The target is phosphoadenosine phosphosulfate reductase from Shimia.

Target sequence: MQDSPNGFETPMLGLTKVAWLQQLEQVAQNHGGFEALGTRHWASFVEDKPVLLVTFETIETIQKRGDTGQPLGWELVRELGWSHLSLVSDGETWFRDPAVYAYFDRLADDGFFDEFEEVVFYGAGSCGYAAAAFSIASPDAQVIALQPQATLSPRLTPWDRRFSHSRKVSFEGRYGFAPEMASAADRCFVIYDPKVDHDAMHATLFLRENTVLLPTPYLGDEIEKDLLEMQILFRILVKAGAGTLSRRAFYKLYRARRGHSPYLNRLLDAVNRKKRPFVSALLCANVARRLREPRFLRHLNGLVQAADQGRLAS

Starting minibinder: MTDEEIEKNMELFLGFVKEGLSEKEISKKLPKAVKDYMLSVANAGDSEDSIIYREVYDIVEEAFAN

The two are predicted to dock like this:
């Protein structure tokens, strides 16, 4: 038997879906537990310290991310010894499955979450919906949802036509309306770009006394990817697990966007559409001084040249 | 700020950039009104303009804080 002392060090890149699930099961059985939930869902539990991260992800998203091929939460298992409950799906199911409902019912009835000092639910997009929806199983948990949908119930969100295939399952009844389910959380943080209309409309549906809406203008609609690239996603989750996440704490971390090229370029495009050359000059001068952003330097130099030519033409 | 004042301050700013002055040096030479202009635009209204200029202000503000 060739033993790795810690299965969390082994990459899971380049695996077939079947092989990926087999390796997930092997590691999870050695460190907690593993369970198939119907034909399209699985739960992987790693027990360690009494801070629990509950993540919702698709297998496809995990494999596409391209770093380790592992569930997102294994980073915090390796670095901080957190416990991790990974809910994974085959495809974008929204976790609308009676087997998943029964699983969370059992966890709640058995007092599973009561064994932890802090519980954090996390997901993005449809998995953000799921993180919020199933958080009701663990009252007083923290919920971190990136650009979540509130529901795909035709009665509540008929205006969102992006997910017609996903609406073939029912969003009515048990665990169906994520904002109502998340009202049992200590705090529900919703991170979204208000310039992405559908995400803004869903975020409004989350507004409750315990909700913290965190707009990120011009960040776009791939927020998990951007927060990972800015190297702040895990820091946000750590603050949630420490009970120290807040609006102020989030935006302090979010200053990392000042070095994030996709964000800066979206912002410059927006300034230029408004034809405000002084504001554009201020932005470009700041960015070009701090960063290797050739577009910002070229734009600044163009403004300098235009000013010179206007005076020379008089 | 009037359009004329905005244009004058932009030309001064671009002139200082051409001379190679740092942002810190430029902020000492520009009137306080430039900082107040950016902040007033950032905080005014609920339009896309207000959002854009709040984001720009949050990026550049340290250069003009003092």
């Amino acid at each position: 038997m060739q033993d790795s002392p810690n299965g969390f060090e082994t990459p899971m890149l380049g695996l077939t879906k079947v092989a990926w699930l087999q390796q997930l099961e092997q590691v999870a059985q050695n460190h907690g537990g593993f369970e198939a939930l119907g034909t399209r869902h699985w739960a992987s539990f790693v027990e360690d310290k009494p801070v629990l991260l509950v993540t919702f992800e698709t297998i496809e998203t995990i494999q596409k991310r391209g770093d380790t091929g592992q569930p997102l939460g294994w980073e915090l298992v390796r670095e901080l010894g957190w416990s991790h409950l990974s809910l994974v799906s085959d495809g974008e199911t929204w976790f609308r499955d009676p087997a998943v409902y029964a699983y969370f019912d059992r966890l709640a009835d058995d007092g599973f979450f009561d064994e932890f000092e802090e519980v954090v639910f996390y997901g993005a997009g449809s998995c953000g919906y799921a993180a919020a929806a199933f958080s009701i199983a663990s009252p007083d948990a923290q919920v971190i949802a990136l650009q979540p949908q509130a529901t795909l119930s035709p009665r509540l969100t008929p205006w969102d036509r992006r997910f017609s295939h996903s609406r073939k399952v029912s969003f009515e009844g048990r665990y169906g309306f994520a904002p109502e389910m998340a009202s049992a959380a200590d705090r529900c943080f919703v991170i979204y770009d208000p310039k992405v209309d559908h995400d803004a409309m869903h975020a409004t549906l989350f507004l409750r006394e315990n909700t913290v809406l965190l707009p990120t203008p011009y960040l776009g609609d791939e927020i998990e990817k951007d927060l990972l690239e800015m190297q702040i996603l895990f820091r946000i989750l750590v603050k949630a697990g420490a009970g120290t996440l807040s609006r102020r704490a989030f935006y302090k971390l979010y200053r990392a966007r000042r070095g994030h090229s996709p964000y800066l370029n979206r912002l410059l495009d927006a300034v230029n559409r408004k034809k405000r050359p002084f504001v554009s000059a201020l932005l470009c001068a700041n960015v070009a001084r701090r960063l290797r952003e050739p577009r910002f330097l070229r734009h600044l130099n163009g403004l300098v040249q235009a000013a010179d030519q206007g005076r020379l033409a008089s | 700020m009037t359009d004329e004042e905005i244009e004058k301050n932009m030309e001064l700013f671009l002139g200082f950039v051409k001379e190679g002055l740092s942002e810190k040096e430029i902020s000492k030479k520009l009137p306080k009104a430039v900082k107040d202009y950016m902040l007033s635009v950032a905080n005014a209204g609920d339009s896309e303009d207000s959002i854009i200029y709040r984001e720009v202000y949050d990026i550049v503000e340290e250069a003009f804080a003092n």

All complexes here are modeled, and the binding outcomes are predicted from them rather than measured.

## Mutant 1: M10F/E11L/E55D

With M10F/E11L/E55D, predicted binding is essentially unchanged, and the starting sequence remains the working design. In binder helix 1, F10 keeps methionine's contacts with target P277 and F278 and adds L312, while L11 only grazes A307. In helix 4, the shorter D55 retains the salt bridge to target R257 and hydrogen bond to Y263 but loses P217 and L267. Gains and losses may cancel.

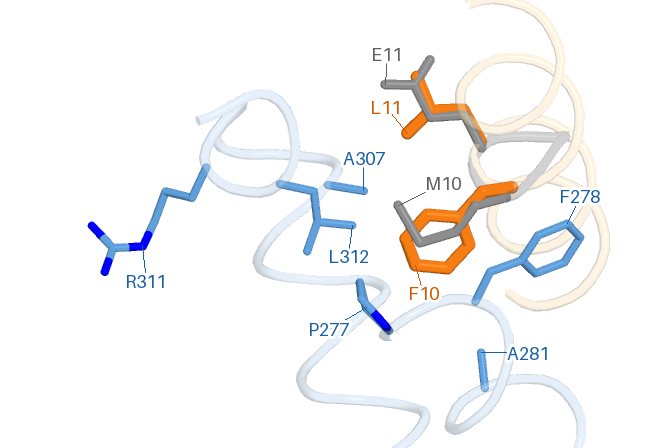
M10F/E11L near target P277, F278, A307 and L312, with old side chains gray, new ones orange and target residues blue. In every panel, a dashed line is a polar contact in that particular model; the text goes by what most predictions agree on, which may be fewer bonds.

## Mutant 2: M38I/E55Y/F64S

M38I/E55Y/F64S is expected to be a far weaker binder and is dropped. The model cannot place it reliably. Binder M38 (helix 3) and F64 (helix 4) both lay against target L282, and tyrosine cannot reproduce E55's salt bridge to R257. Any of these edits could be responsible.

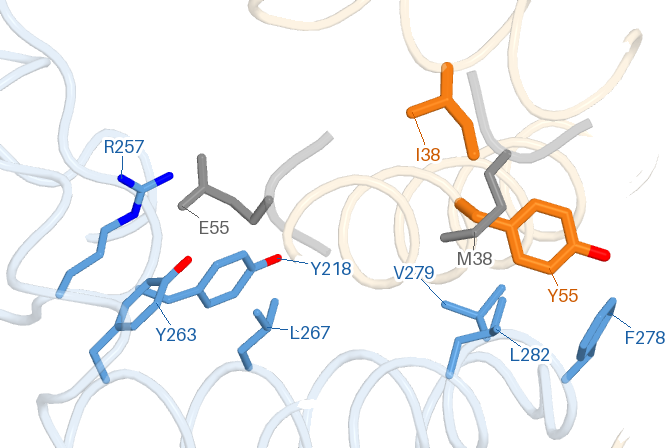
E55Y and M38I overlaid on the earlier pose, near target R257, Y263 and L282.

## Mutant 3: F13R

The predicted effect of F13R is strongly negative, so F13 stays. This helix 1 ring covers target F278, A281, L282 and A285. The mutant has no dependable pose, plausibly because burying a charge against that nonpolar patch is costly.

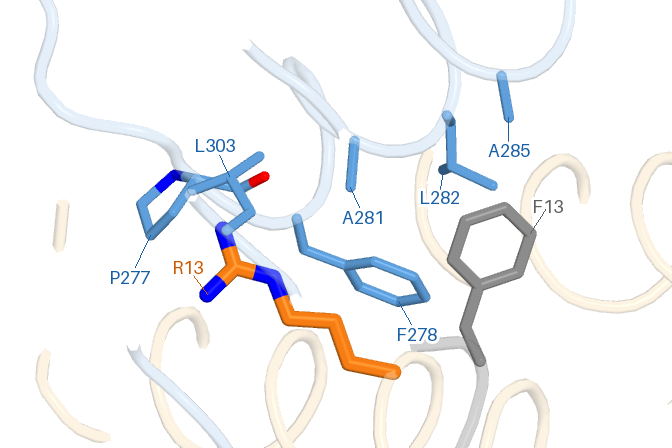
F13R overlaid on the earlier pose, near target F278, A281, L282 and A285.

## Mutant 4: F13K

F13K scores far below the working design in silico and is discarded. Its placement is also uncertain. Like arginine, lysine replaces a broad hydrophobic face with a flexible, charged chain, probably a poor match for the same patch.

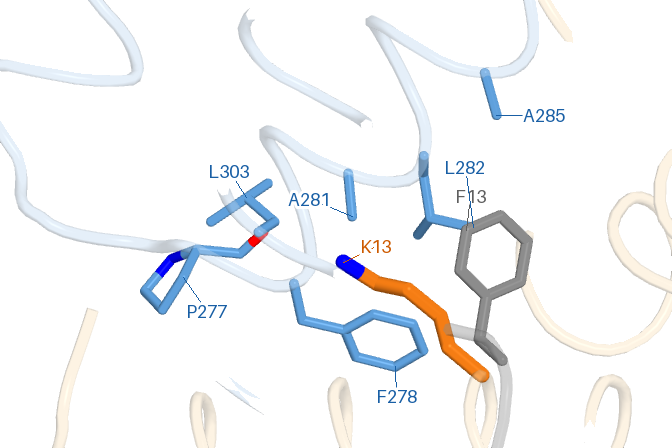
F13K overlaid on the earlier pose, near target F278, A281, L282 and A285.

## Mutant 5: L14I

L14I sharply reduces predicted binding and is not kept. Leucine in helix 1 meets target A281, L303, V304 and A307, whereas isoleucine reaches only V304 and A307. The two are similarly hydrophobic, so side-chain shape likely matters here.

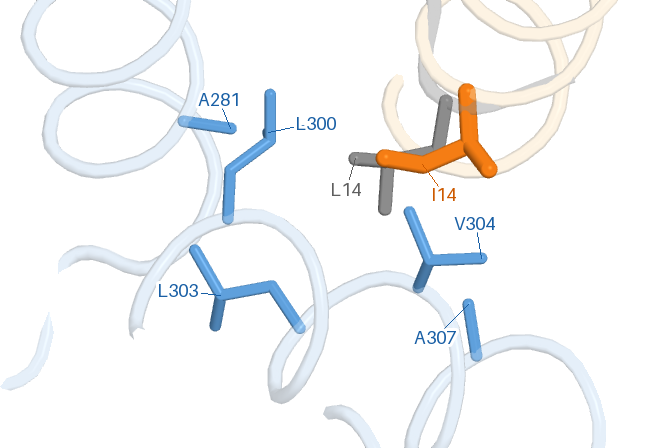
L14I beside target A281, L303, V304 and A307.

## Mutant 6: E23A

E23A underperforms in silico, and the glutamate stays. From helix 2, E23 hydrogen-bonds to target N286 and forms a salt bridge with R289. Alanine can do neither and merely brushes R289, which probably explains the decline.

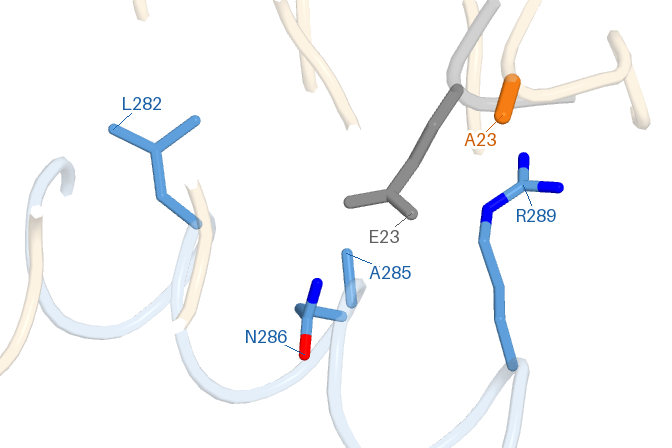
E23A beside target N286 and R289.

## Mutant 7: I52V

I52V improves predicted binding and becomes the working design. The smaller helix 4 residue still touches target Y218, A270, V271 and K274. Nearby, binder E55 gains Y218, and I59 trades Y263 for side-chain contact with R258. Valine may let the helix settle more comfortably, though its own contacts do not explain the gain.

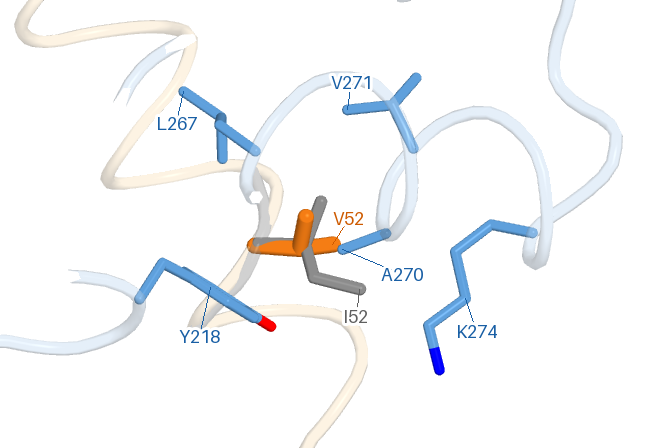
I52V among target Y218, A270, V271 and K274.

## Mutant 8: E48D

The predicted effect of E48D is neutral, so E48 is retained. Either acid at this helix 4 position pairs with target K195 and K274. These flexible lysines can presumably accommodate the shorter reach.

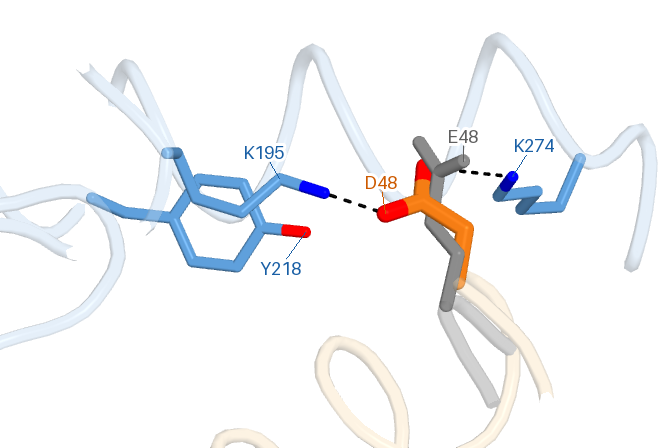
E48D near target K195, Y218 and K274.

## Mutant 9: E7Q/N9Y/D36E

E7Q/N9Y/D36E outperforms the working design in silico and replaces it. In helix 1, E7 hardly reached target L312 and S314, but Q7 hydrogen-bonds to their backbones and to the S314 side chain. Y9 keeps asparagine's contact with target F278, now offering an aromatic ring. Position 36, in helix 3, has no lasting contact before or after. Both helix 1 edits are plausible contributors, but neither is tested alone.

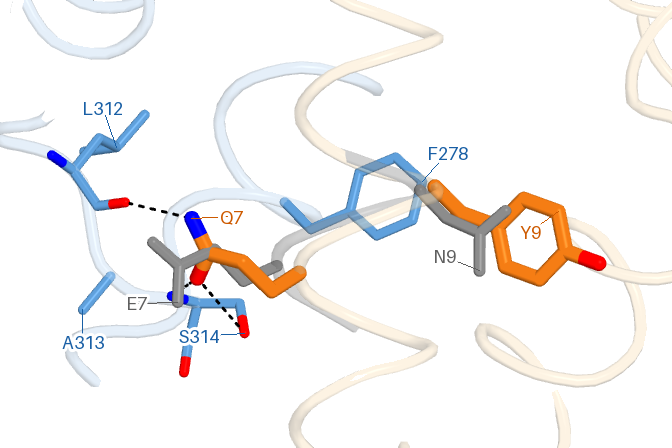
E7Q/N9Y near target F278, L312 and S314.

## Mutant 10: K24E

K24E is expected to be a weaker binder and is left behind. Neither residue at this helix 2 position holds a contact with the target, so the contacts do not explain the result.

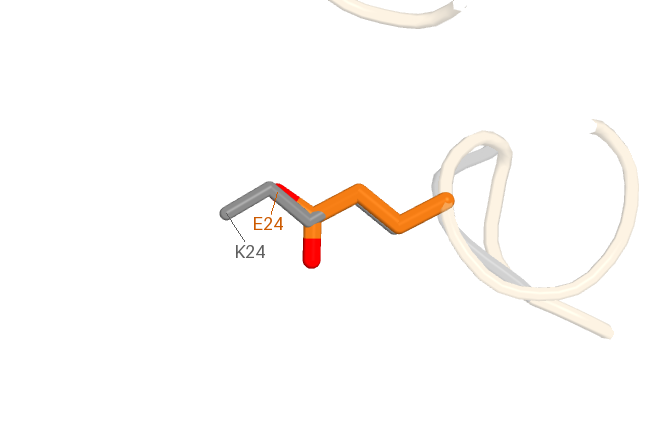
K24E, with no target residue close enough to draw.

## Mutant 11: F13R/L21F/V52L

For F13R/L21F/V52L, predicted binding is greatly reduced, and the working design stands. The binder shifts, and R13 abandons the nonpolar target patch that F13 covered. Loop residue 21 loses its faint contact with target R289, while L52 keeps valine's partners. F13R is the likeliest cause, given its effect alone.

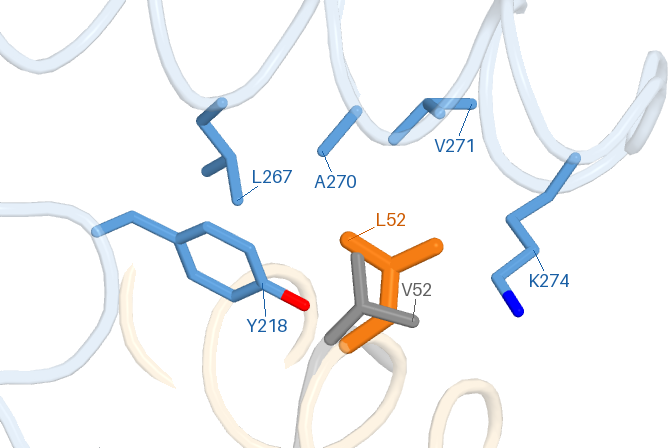
V52L among target Y218, A270, V271 and K274.

## Mutant 12: K18Y

K18Y scores below the working design in silico and is set aside. In helix 1, K18 rests against target V304 and forms a salt bridge with D308. Tyrosine keeps only V304, suggesting that the charge pair is useful.

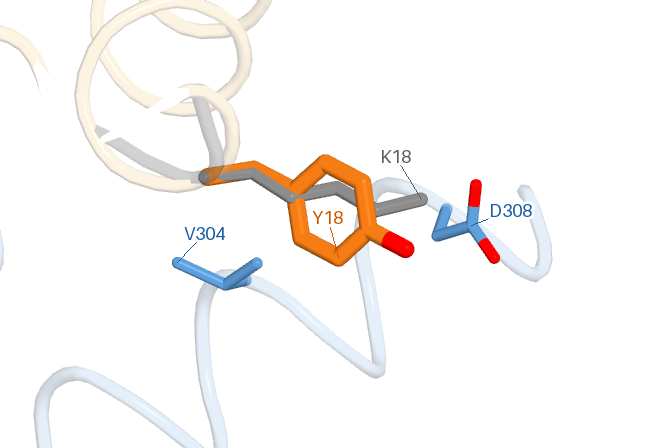
K18Y beside target V304 and D308.

## Mutant 13: A63L

A63L is expected to be a stronger binder and is carried forward. Alanine, late in helix 4, had no stable target contact, and leucine just reaches L282. Elsewhere, binder I6 and V34 gain target F278 and D49 pairs with R276, although Q7 and M10 lose contacts with S314. The benefit may be partly indirect.

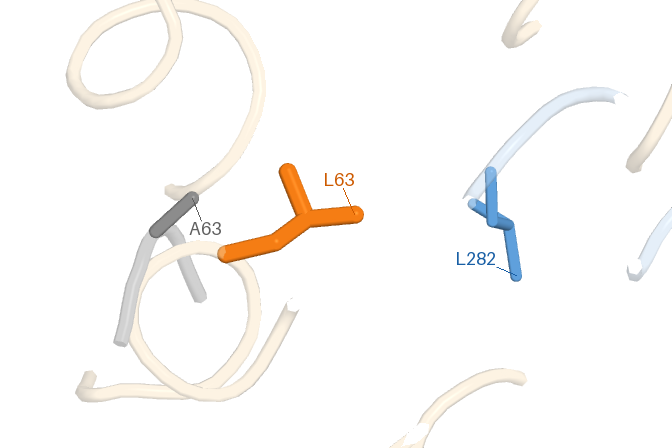
A63L beside target L282.

## Mutant 14: L14Y

The predicted effect of L14Y is heavily negative, so leucine remains. Tyrosine adds target A281, A307 and L312 to leucine's current partners, L303 and V304. However, binder I6 and Y9 lose target F278, and M10 loses P277. The ring may displace helix 1, which, together with L14I, suggests a site selective for leucine's shape.

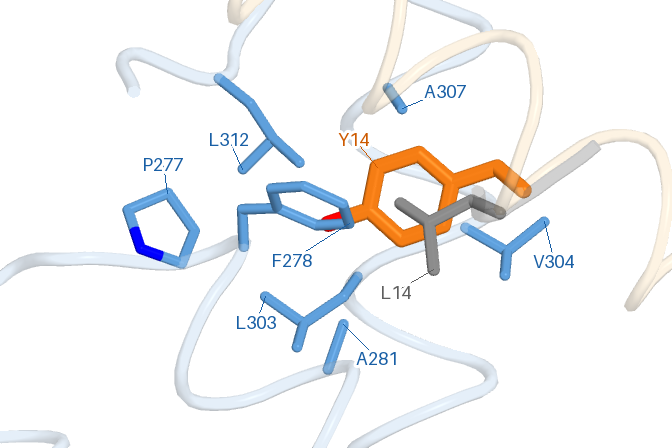
L14Y among target A281, L303, V304, A307 and L312.

## Mutant 15: F13Y/E55D/E61M

F13Y/E55D/E61M underperforms badly in silico and is not adopted. Y13 loses target A285 and brings a hydroxyl to a nonpolar patch. D55 keeps its polar links but loses target P217, Y218 and L267. M61, in helix 4, gives up a salt bridge with target R255. E55D was tolerated in mutant 1, which casts suspicion on the other edits without proving either responsible.

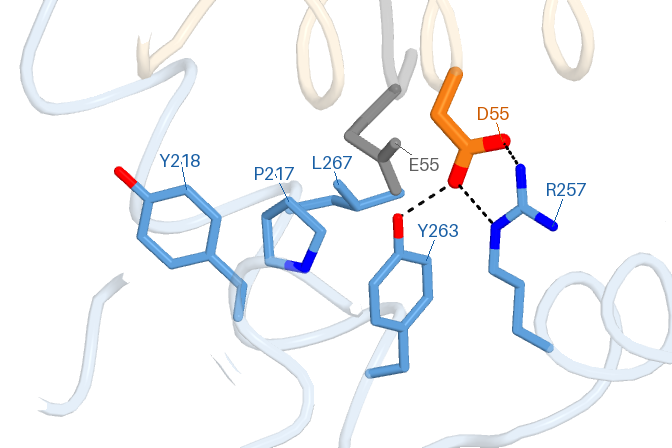
E55D near target P217, Y218, R257, Y263 and L267.

## Mutant 16: V34I

Predicted binding is reduced by V34I, and valine is kept. Both residues touch target F278 from helix 3. The extra carbon might crowd the site, but the contacts offer no clear reason.

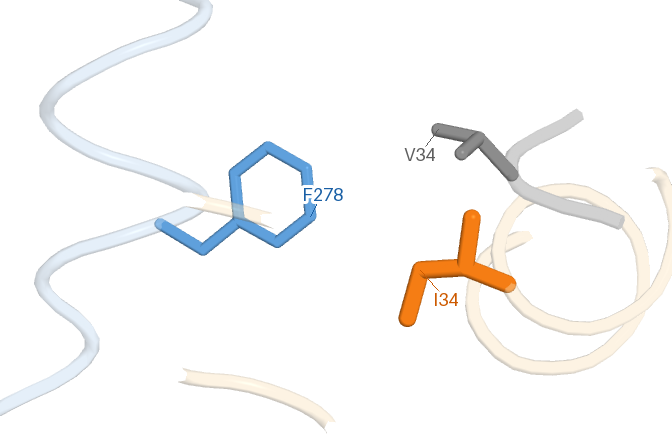
V34I beside target F278.

## Mutant 17: D58E

D58E leaves predicted binding about level, and D58 stays. This helix 4 position exchanges a salt bridge with target R257 for a backbone hydrogen bond involving R258, apparently an even trade.

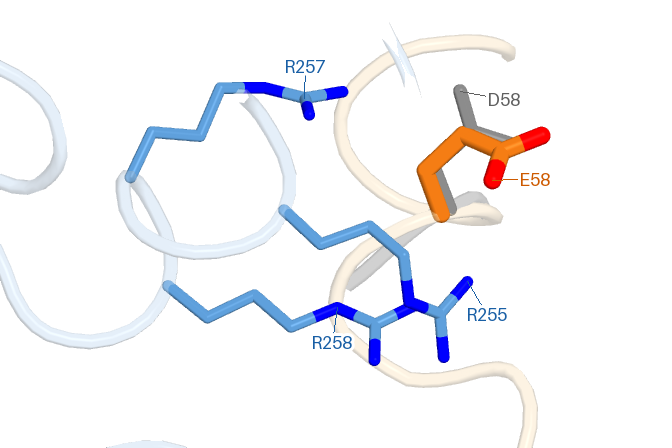
D58E near target R255, R257 and R258.

## Final design

The best design is mutant 13, carrying E7Q/N9Y/D36E/I52V/A63L. It is expected to be a much stronger binder than the start, and its interface is modeled with confidence.

Final sequence: MTDEEIQKYMELFLGFVKEGLSEKEISKKLPKAVKEYMLSVANAGDSEDSIVYREVYDIVEELFAN

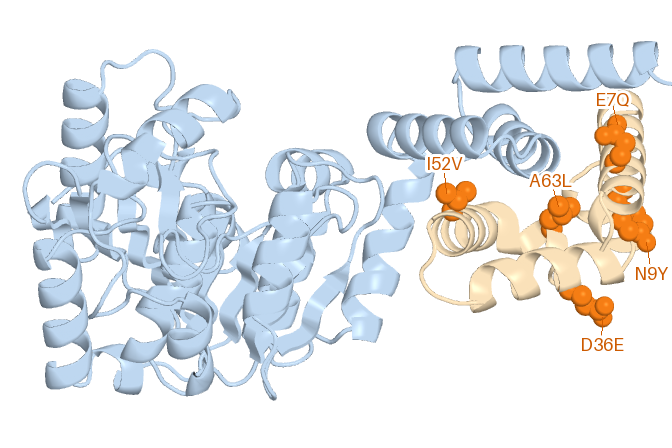
The final complex, with the target pale blue, the binder pale orange and side chains that differ from the start as orange spheres.

## What the target favors

The predictions favor hydrophobic coverage of target F278, A281, L282 and A285, centered on binder F13. Binder I6, Y9, M10 and V34 also meet F278, while M38 touches L282, which leucine at 63 just reaches. Position 14 favors leucine against target L303 and V304. Along helix 4, valine is preferred to isoleucine at 52, beside target Y218 and V271, and binder V56 and I59 supply nonpolar contact with L283.

Around these patches, the models favor complementary charges: binder E23 with target R289 and N286, and binder K18 with target D308. Helix 4 presents acids to a basic surface, with E48 near target K195, D49 near K274 and R276, E55 and D58 near R257, and E61 near R255. Either acid appears acceptable at 48 and 58.

The predictions argue against positive charge at 13, isoleucine or tyrosine at 14, and removing the charge pairs at 18 and 23. They also disfavor V34I and K24E, for reasons the contacts leave open.